A binder for this site on a SnoaL-like polyketide cyclase from Pseudomonadota faces a chemically mixed surface. Aliphatic and aromatic side chains on strands, helices and loops lie among charged groups, which are costly to bury without a partner. All structures and binding effects below are computed and would need experimental confirmation.

Target sequence: MSITRRATLALATAATTLSLFAGAAMAQDDYKEKIRIFYETFNQNDPALLDQIIAEDWVHIPAAPGEEPGREGFKTLIPGYAATFKDGNIKIEDIVQDGNKVAVRSTYTATQVGPFAGFPAKDRPFTIMTIDIHEFNEEGMVQTTWHLEDWLGGLFQMGAFEK

Starting 93-residue minibinder: HDRFDDDADDFDLPALRFIFDQAVLQFDQFLDALGRSDSPALRRLREFYIIAVEGQIERLEEFLENGDIPADVRSILDDLLQEMQQALAQMRR

The predicted pose of the binder on its target:
Amino acid sequence: MSITRRATLALATAATTLSLFAGAAMAQDDYKEKIRIFYETFNQNDPALLDQIIAEDWVHIPAAPGEEPGREGFKTLIPGYAATFKDGNIKIEDIVQDGNKVAVRSTYTATQVGPFAGFPAKDRPFTIMTIDIHEFNEEGMVQTTWHLEDWLGGLFQMGAFEK
Amino acid sequence: HDRFDDDADDFDLPALRFIFDQAVLQFDQFLDALGRSDSPALRRLREFYIIAVEGQIERLEEFLENGDIPADVRSILDDLLQEMQQALAQMRR
């Protein structure tokens, strides 16, 4: 038993080391496919998917109001988005990779059914453009995301500025 | 929570300021990220961002000109417009 146990530990250590090295090599080759998991998180309302794509100490720039730092903080916001915006869907329009950065242009479509930015819901559909820049670390996980959403255009479509 | 009975344009100023600060803050950081790469594809995404900001400026200018806006909300929107115009001018350099 002790020889078999020692061999098992050696194989597990080697497999772990090989797995980490292989993961890093794959991440450097094609982050464009991997980044799709980030958007499936929203489309499926499944915060656990973030464990596959963003680092534990991931930085969201800017952070949303009330967002706690890191991956676990961002997970807590996902159900809120789903509650505020019914039938929300992010459609990826363009993905561009340059080194360890992946820029993603998307179309976000939803219907506002909860309060947003201090404006009551008028149950209107909206469509906005979004742009994200994701920077991957050496472990093949997103370390930083810079994001922009056309929320002003969204607010006009939601009827926020109508009497 | 029925603020609109007496005031048709009652807004949440902290939430509005966040949405507009997001646009300004992201712009500086997007410029920094884009400036580290001169790839044609990232230049294309920069063009989409510029078009989005231009559209936001036009919509905001029209609202400020023709809207019935409470004074404190107008002050926030005026500040945002000025910062977005400055940001757009930098992007066009």
């Amino acid at each position: 038993m002790s020889i078999t146990r020692r061999a098992t530990l050696a194989l597990a250590t080697a497999a772990t080391t090989l797995s980490l090295f292989a993961g890093a090599a794959m991440a450097q080759d094609d982050y464009k496919e991997k980044i799709r998991i980030f958007y499936e998180t929203f489309n499926q309302n499944d915060p656990a998917l973030l464990d596959q794509i963003i680092a534990e100490d991931w930085v969201h720039i800017p952070a949303a109001p009330g967002e706690e730092p890191g991956r676990e903080g961002f997970k807590t916001l996902i159900p809120g988005y789903a509650a505020t915006f019914k039938d929300g869907n992010i459609k990826i329009e363009d993905i561009v990779q340059d080194g360890n950065k992946v820029a993603v242009r998307s179309t976000y479509t939803a219907t506002q059914v909860g309060p947003f930015a201090g404006f009551p819901a008028k149950d209107r559909p909206f469509t906005i453009m979004t742009i994200d820049i994701h920077e991957f670390n050496e472990e093949g996980m997103v370390q930083t995301t810079w994001h922009l959403e056309d929320w002003l255009g969204g607010l006009f479509q939601m009827g926020a500025f109508e009497k | 929570h029925d603020r609109f009975d007496d005031d048709a344009d009652d807004f949440d100023l902290p939430a509005l300021r966040f949405i507009f600060d997001q646009a300004v803050l992201q712009f500086d950081q997007f410029l920094d990220a884009l400036g580290r790469s001169d790839s044609p594809a990232l230049r294309r995404l920069r063009e989409f961002y510029i078009i989005a900001v231009e559209g936001q400026i036009e919509r905001l200018e029209e609202f400020l000109e023709n809207g019935d806006i409470p004074a404190d909300v107008r002050s926030i929107l005026d500040d945002l417009l000025q910062e977005m115009q400055q940001a757009l001018a930098q992007m066009r350099r």

Each design is made from, and compared with, the best so far, called the template. Residues belong to the binder unless marked as the target's.

## Design 1

Mutating Ile19 to Phe, Ala23 to Ile and Ala33 to His in helix 1 improves predicted binding over the starting template. Ile19 contacts target Ala117, whereas Phe19 also reaches target Phe116, Trp151 and Leu155. Ile23 grazes target Leu152, and His33 gains a hydrogen bond to target Lys101. Greater hydrophobic burial may contribute, although no mutation is isolated. All three carry forward.

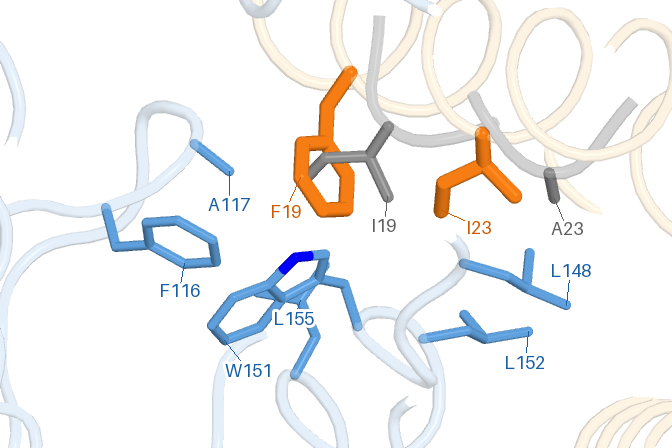
Ile19 to Phe and Ala23 to Ile near target Phe116, Trp151 and Leu152, with old side chains gray, new ones orange and target residues blue. Only one of the repeated predictions is pictured each time, with dashes for its possible hydrogen bonds; the text goes by what most predictions agree on, which may be fewer bonds.

## Design 2

After mutation of Gln26 to Arg in helix 1, the modelled interface is far less stable. Gln26 lies against target Pro62 and Leu148 and hydrogen-bonds to target His147 and Glu149. A longer, charged side chain may not fit there, but the mutant cannot be placed reliably. The template stands.

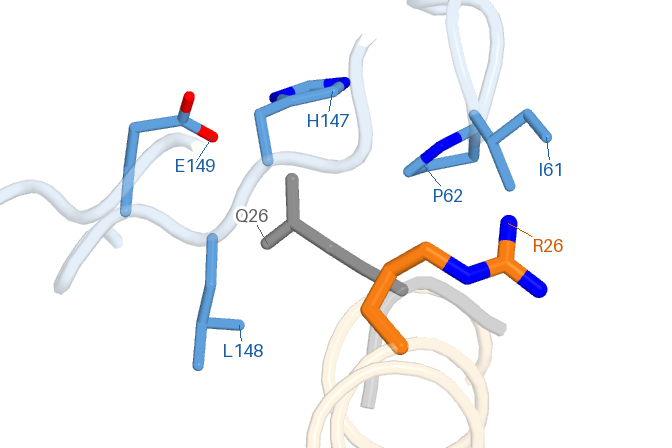
Gln26 to Arg near target Pro62, His147 and Glu149.

## Design 3

The predicted affinity conferred by Phe18 to Met, Phe19 to Leu and Phe30 to Gln roughly equals the template's. Met18 and Leu19 keep their predecessors' partners. Further along helix 1, Gln30 loses target Trp146 and His147 but hydrogen-bonds to the backbone of target Ile131, perhaps compensating for the missing ring. None is adopted.

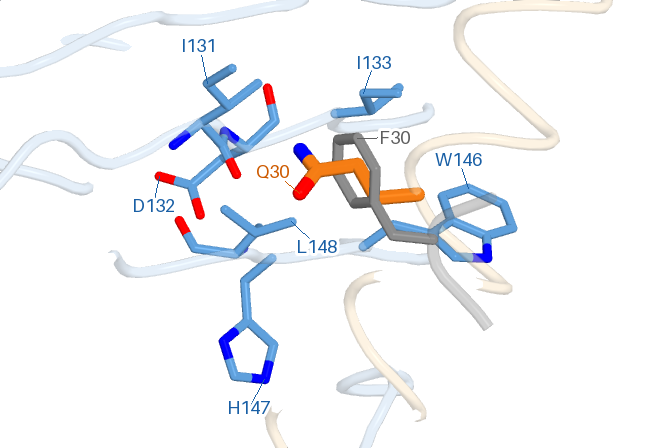
Phe30 to Gln near target Ile131, Ile133 and Trp146.

## Design 4

With Gln56 to Leu and Arg59 to Phe in helix 2, the binder is predicted to rank far below the template, which is retained. Gln56 hydrogen-bonds to target Asp150, with Arg59 nearby. The new binding geometry is uncertain, but two nonpolar replacements could leave that carboxylate without a partner.

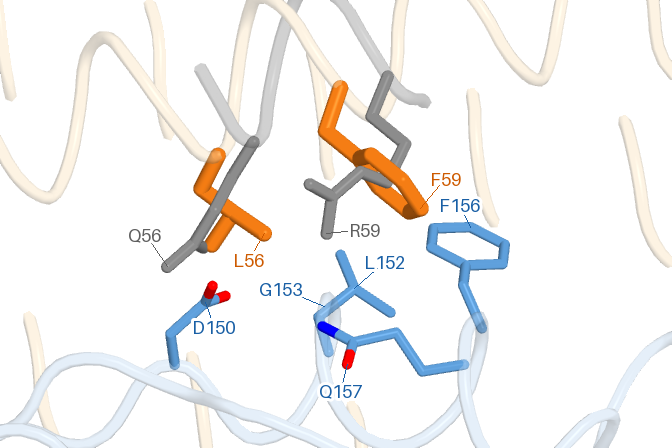
Gln56 to Leu and Arg59 to Phe near target Asp150 and Phe156.

## Design 5

Carrying His33 to Phe, Gln56 to Arg and Leu80 to Tyr, the binder is impaired in predicted binding. Phe33 contacts target Lys101 but cannot hydrogen-bond to it. Arg56 forms a salt bridge to target Asp150 in place of a hydrogen bond, and Tyr80 in helix 3 stays on target Leu152. The cost cannot be assigned to one mutation, and all are discarded.

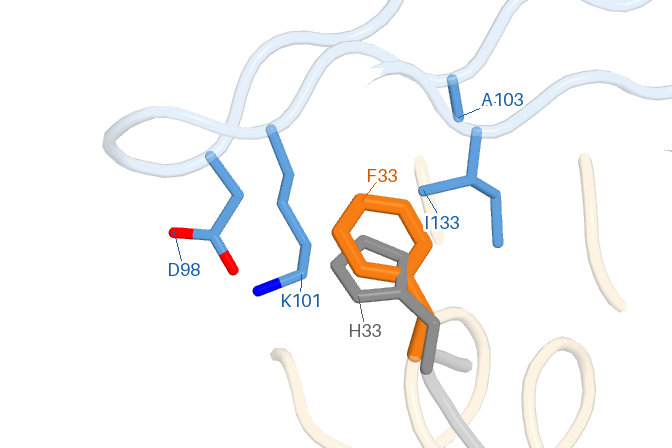
His33 to Phe near target Asp98, Lys101 and Ile133, with the old binder overlaid on the new pose.

## Design 6

Given Ala15 to Phe, Phe30 to Lys and Arg59 to Glu, the binder is expected to bind less readily. Phe15 reaches target Pro65 and Ala117, but the binder shifts and Phe19 loses target Phe116 and Ala117. Lys30 keeps only Trp146 among its target strand contacts, while Glu59 approaches the like-charged target Asp150. Either new charge could be unfavorable. The template stays.

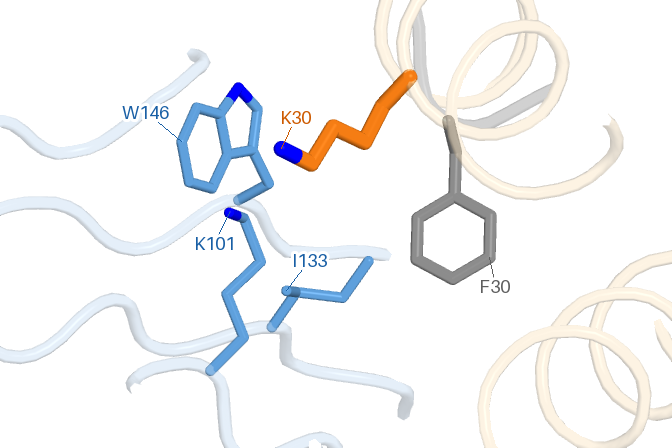
Phe30 to Lys near target Lys101, Ile133 and Trp146, with the old binder overlaid on the new pose.

## Design 7

For binding, Leu16 to Ala in helix 1 is a predicted improvement. Alanine still touches target Phe119, which Phe20 now also reaches, and Asp12 gains a backbone hydrogen bond with target Gly118. The smaller side chain may let the binder settle against this loop. Ala16 enters the template.

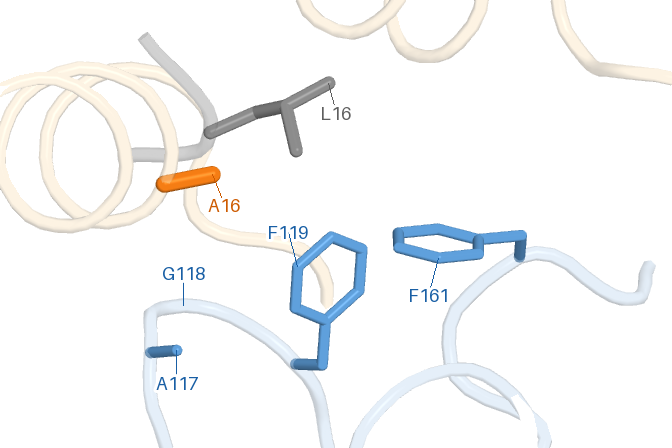
Leu16 to Ala near target Gly118 and Phe119.

## Design 8

After His33 to Ala, the modelled interface is about as stable as before. Ala33 keeps target Trp146 but loses target Ile133 and the hydrogen bond to target Lys101. That bond seems dispensable, although new contacts, including a salt bridge from Arg44 to target Asp94, may compensate. His33 is retained.

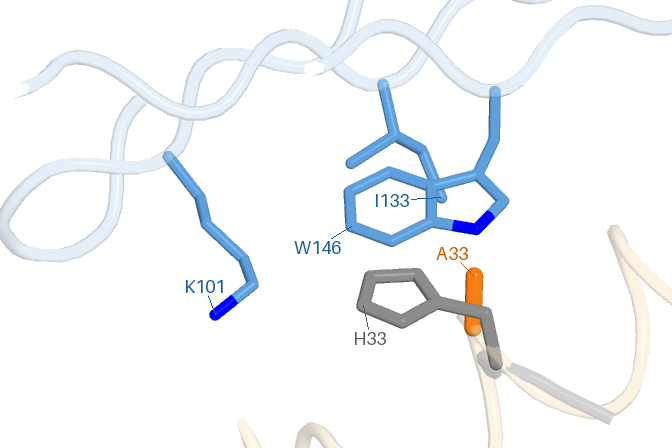
His33 to Ala near target Lys101, Ile133 and Trp146.

## Design 9

The computed affinity with Gln56 to Lys, Leu60 to Phe and Leu77 to Arg trails the template's by a wide margin. Lys56 forms a salt bridge with target Asp150, and Phe60 meets target Phe156 and Phe161. In helix 3, however, Arg77 loses leucine's contact with target Phe161. Charge at this hydrophobic position is one possible cause. None is kept.

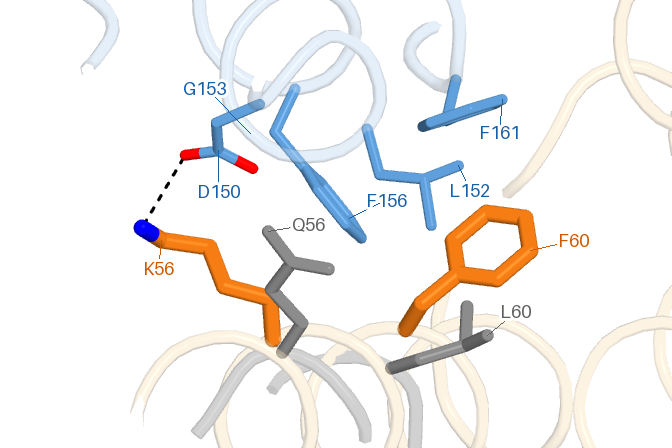
Gln56 to Lys and Leu60 to Phe near target Asp150, Phe156 and Phe161.

## Design 10

With Asp10 to Leu, Ala16 to Ile and Phe48 to Ser, the binder is expected to rank below the template. Loop residue Leu10 only brushes target Pro120, and Ile16 restores bulk against target Gly118 and Phe119. Ser48 in helix 2 loses the ring's contacts with target Arg105 and Met129. Crowding or lost packing could be responsible, and the template stands.

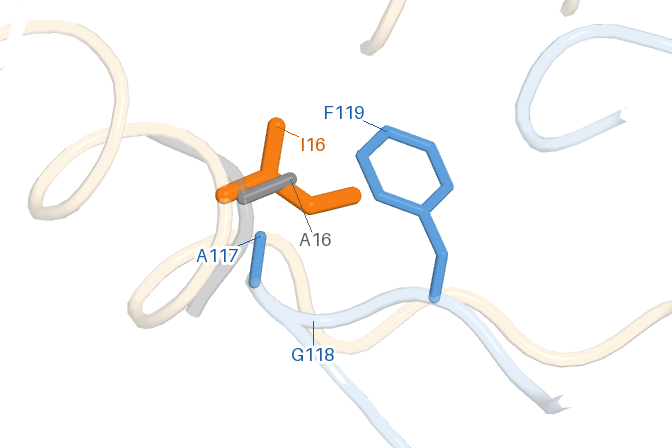
Ala16 to Ile near target Gly118 and Phe119.

## Design 11

Carrying His33 to Asp, the binder shows weaker predicted binding. Asp33 merely skims target Lys101 and Trp146, forming no salt bridge. Because alanine is tolerated here, the penalty plausibly comes from a poorly paired carboxylate more than from the lost hydrogen bond. His33 remains.

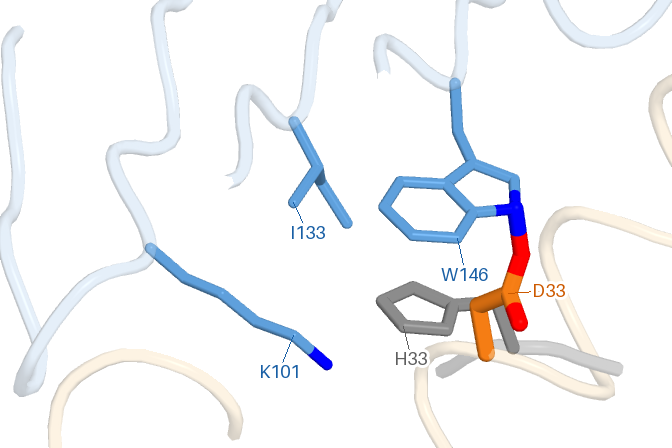
His33 to Asp near target Lys101 and Trp146.

## Design 12

Given Phe19 to Trp, Ile23 to Met and Gln26 to Ser, the binder is predicted to bind much as before. Trp19 trades target Leu155 for target Pro65, and Met23 sits more fully on target Trp151 and Leu152. Ser26 loses glutamine's hydrogen bonds, keeping only target Pro62. Added packing may offset that loss. The template is unchanged.

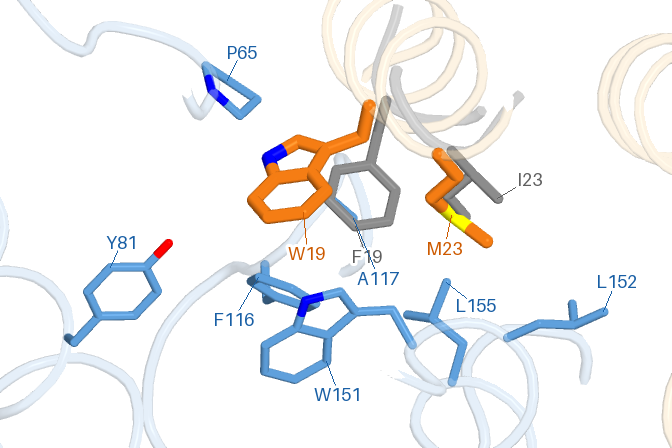
Phe19 to Trp and Ile23 to Met near target Pro65, Trp151 and Leu152.

## Design 13

In terms of predicted binding, Phe30 to Met with Ile69 to Pro is a step forward. Flexible, nonpolar Met30 keeps most of the ring's strand contacts, including target Ile133, Trp146 and Leu148. Pro69 lies at the fringe of target Phe161 and Lys163 and might stiffen its own loop. The contacts do not clearly explain the gain. Both mutations carry forward.

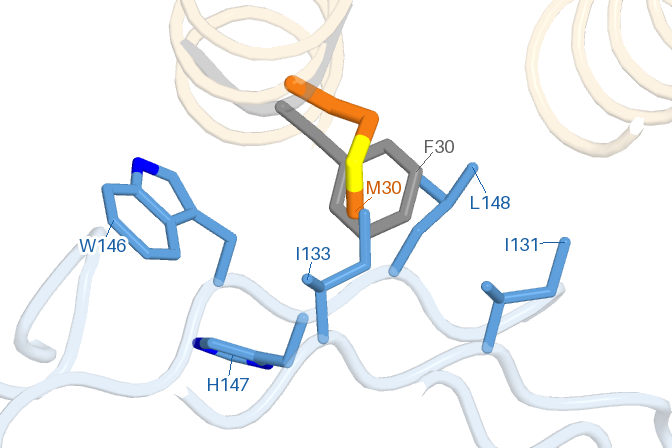
Phe30 to Met near target Ile133, Trp146 and Leu148.

## Design 14

After Phe11 to Val, in the loop before helix 1, the modelled interface is more stable. Both side chains contact target Phe119, while target Leu152 gains Ile23 and loses binder Leu60 as a partner. Reduced bulk may ease the fit, although the contacts leave the cause open. Val11 joins the template.

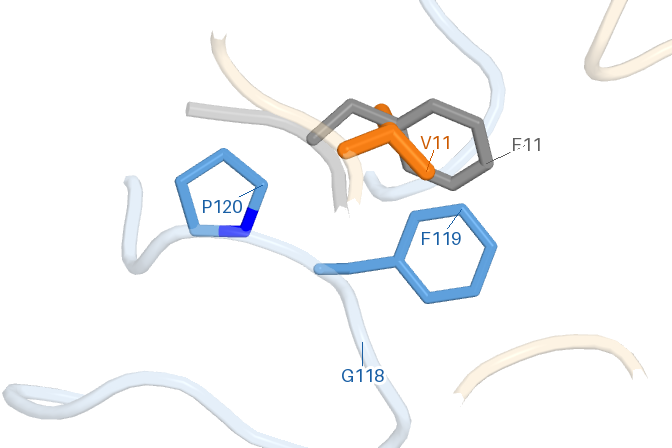
Phe11 to Val near target Gly118, Phe119 and Pro120, with the old binder overlaid on the new pose.

## Design 15

The predicted affinity conferred by Phe19 to Leu, Glu58 to Tyr and Leu77 to Met falls far short of the template's. Leu19 and Met77 keep the same partners, and position 58 in helix 2 has no persistent target contact either way, so local contacts offer little explanation. Elsewhere, Phe20 loses target Phe119 and Met84 loses target Leu152. None is adopted.

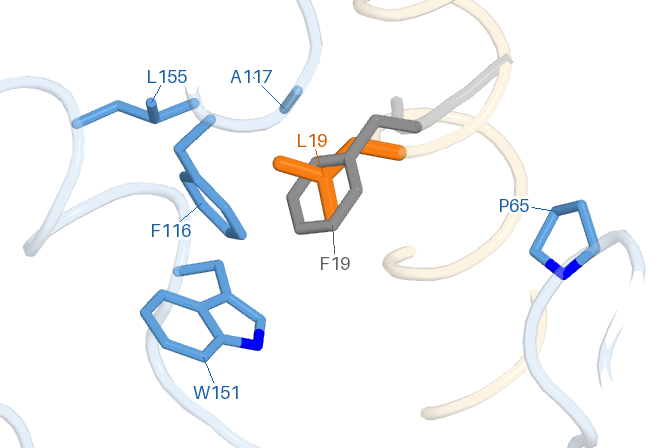
Phe19 to Leu near target Phe116, Trp151 and Leu155.

## Design 16

With Gln29 to Ser in helix 1, the binder is predicted to rank alongside the template. Glutamine rests on target Ile61, which the shorter serine scarcely reaches, suggesting that this contact contributes little. Gln29 stays.

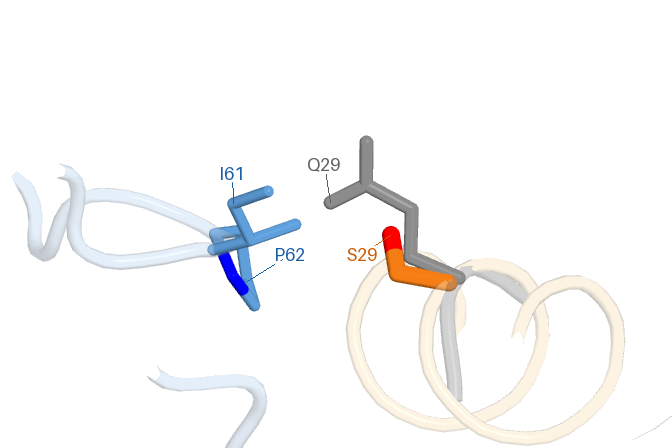
Gln29 to Ser near target Ile61 and Pro62.

## Design 17

Carrying Tyr49 to Val, Ala52 to His and Val73 to Thr, the binder is improved in predicted binding. In helix 2, Val49 largely withdraws from target Leu148, while His52 reaches target Met129 and Asp150, which alanine does not. Thr73 in helix 3 keeps target Phe161. Redistributing bulk along helix 2 may improve the fit, but the effects are not separated. All three are kept.

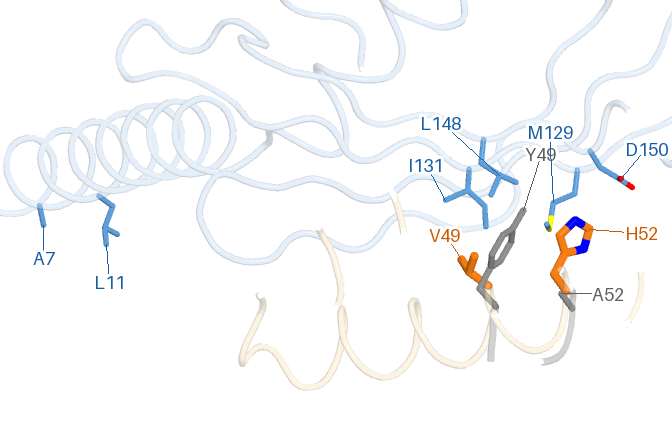
Tyr49 to Val and Ala52 to His near target Met129, Leu148 and Asp150.

## What the predictions favor

Design 17 is the best overall, with predicted binding far better than that of the starting binder.

Its sequence: HDRFDDDADDVDLPAARFFFDQIVLQFDQMLDHLGRSDSPALRRLREFVIIHVEGQIERLEEFLENGDPPADTRSILDDLLQEMQQALAQMRR

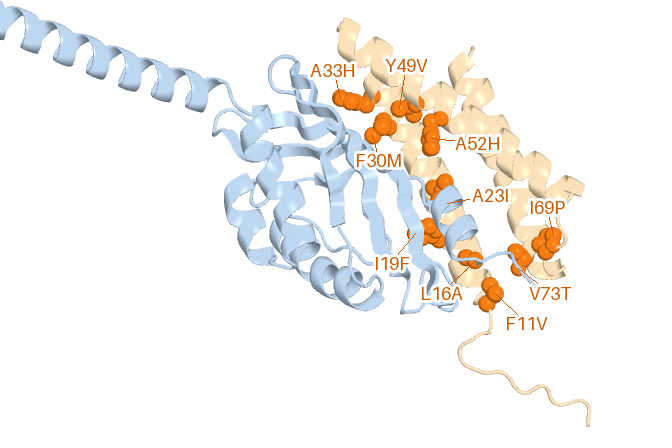
The final complex, with the target pale blue, the binder pale orange and side chains that differ from the start as orange spheres.

The predictions favor a largely nonpolar helix 1, with Phe19 and Ile23 around target Trp151, and Met30 on the strands bearing target Ile133, Trp146 and Leu148. Beside target Phe119 they prefer the smaller Val11 and Ala16, the only gains isolated by single mutations. Phe48 and His52 cover target Met129, Phe63 and Leu77 meet target Phe161, and Leu80 and Met84 meet target Leu152.

Neutral polar groups suit the contacts in between, with Gln26 bonding to target His147 and Glu149, and Gln56 to target Asp150. Position 33 accepts histidine or alanine, and position 29 glutamine or serine.

The predictions disfavor Arg26 and Asp33 individually. Less certainly, because these mutations occur only in combinations, they disfavor Lys30, Glu59 and the replacement of Phe48, Gln56 or Leu77. An added salt bridge to target Asp150 does not ensure better predicted binding.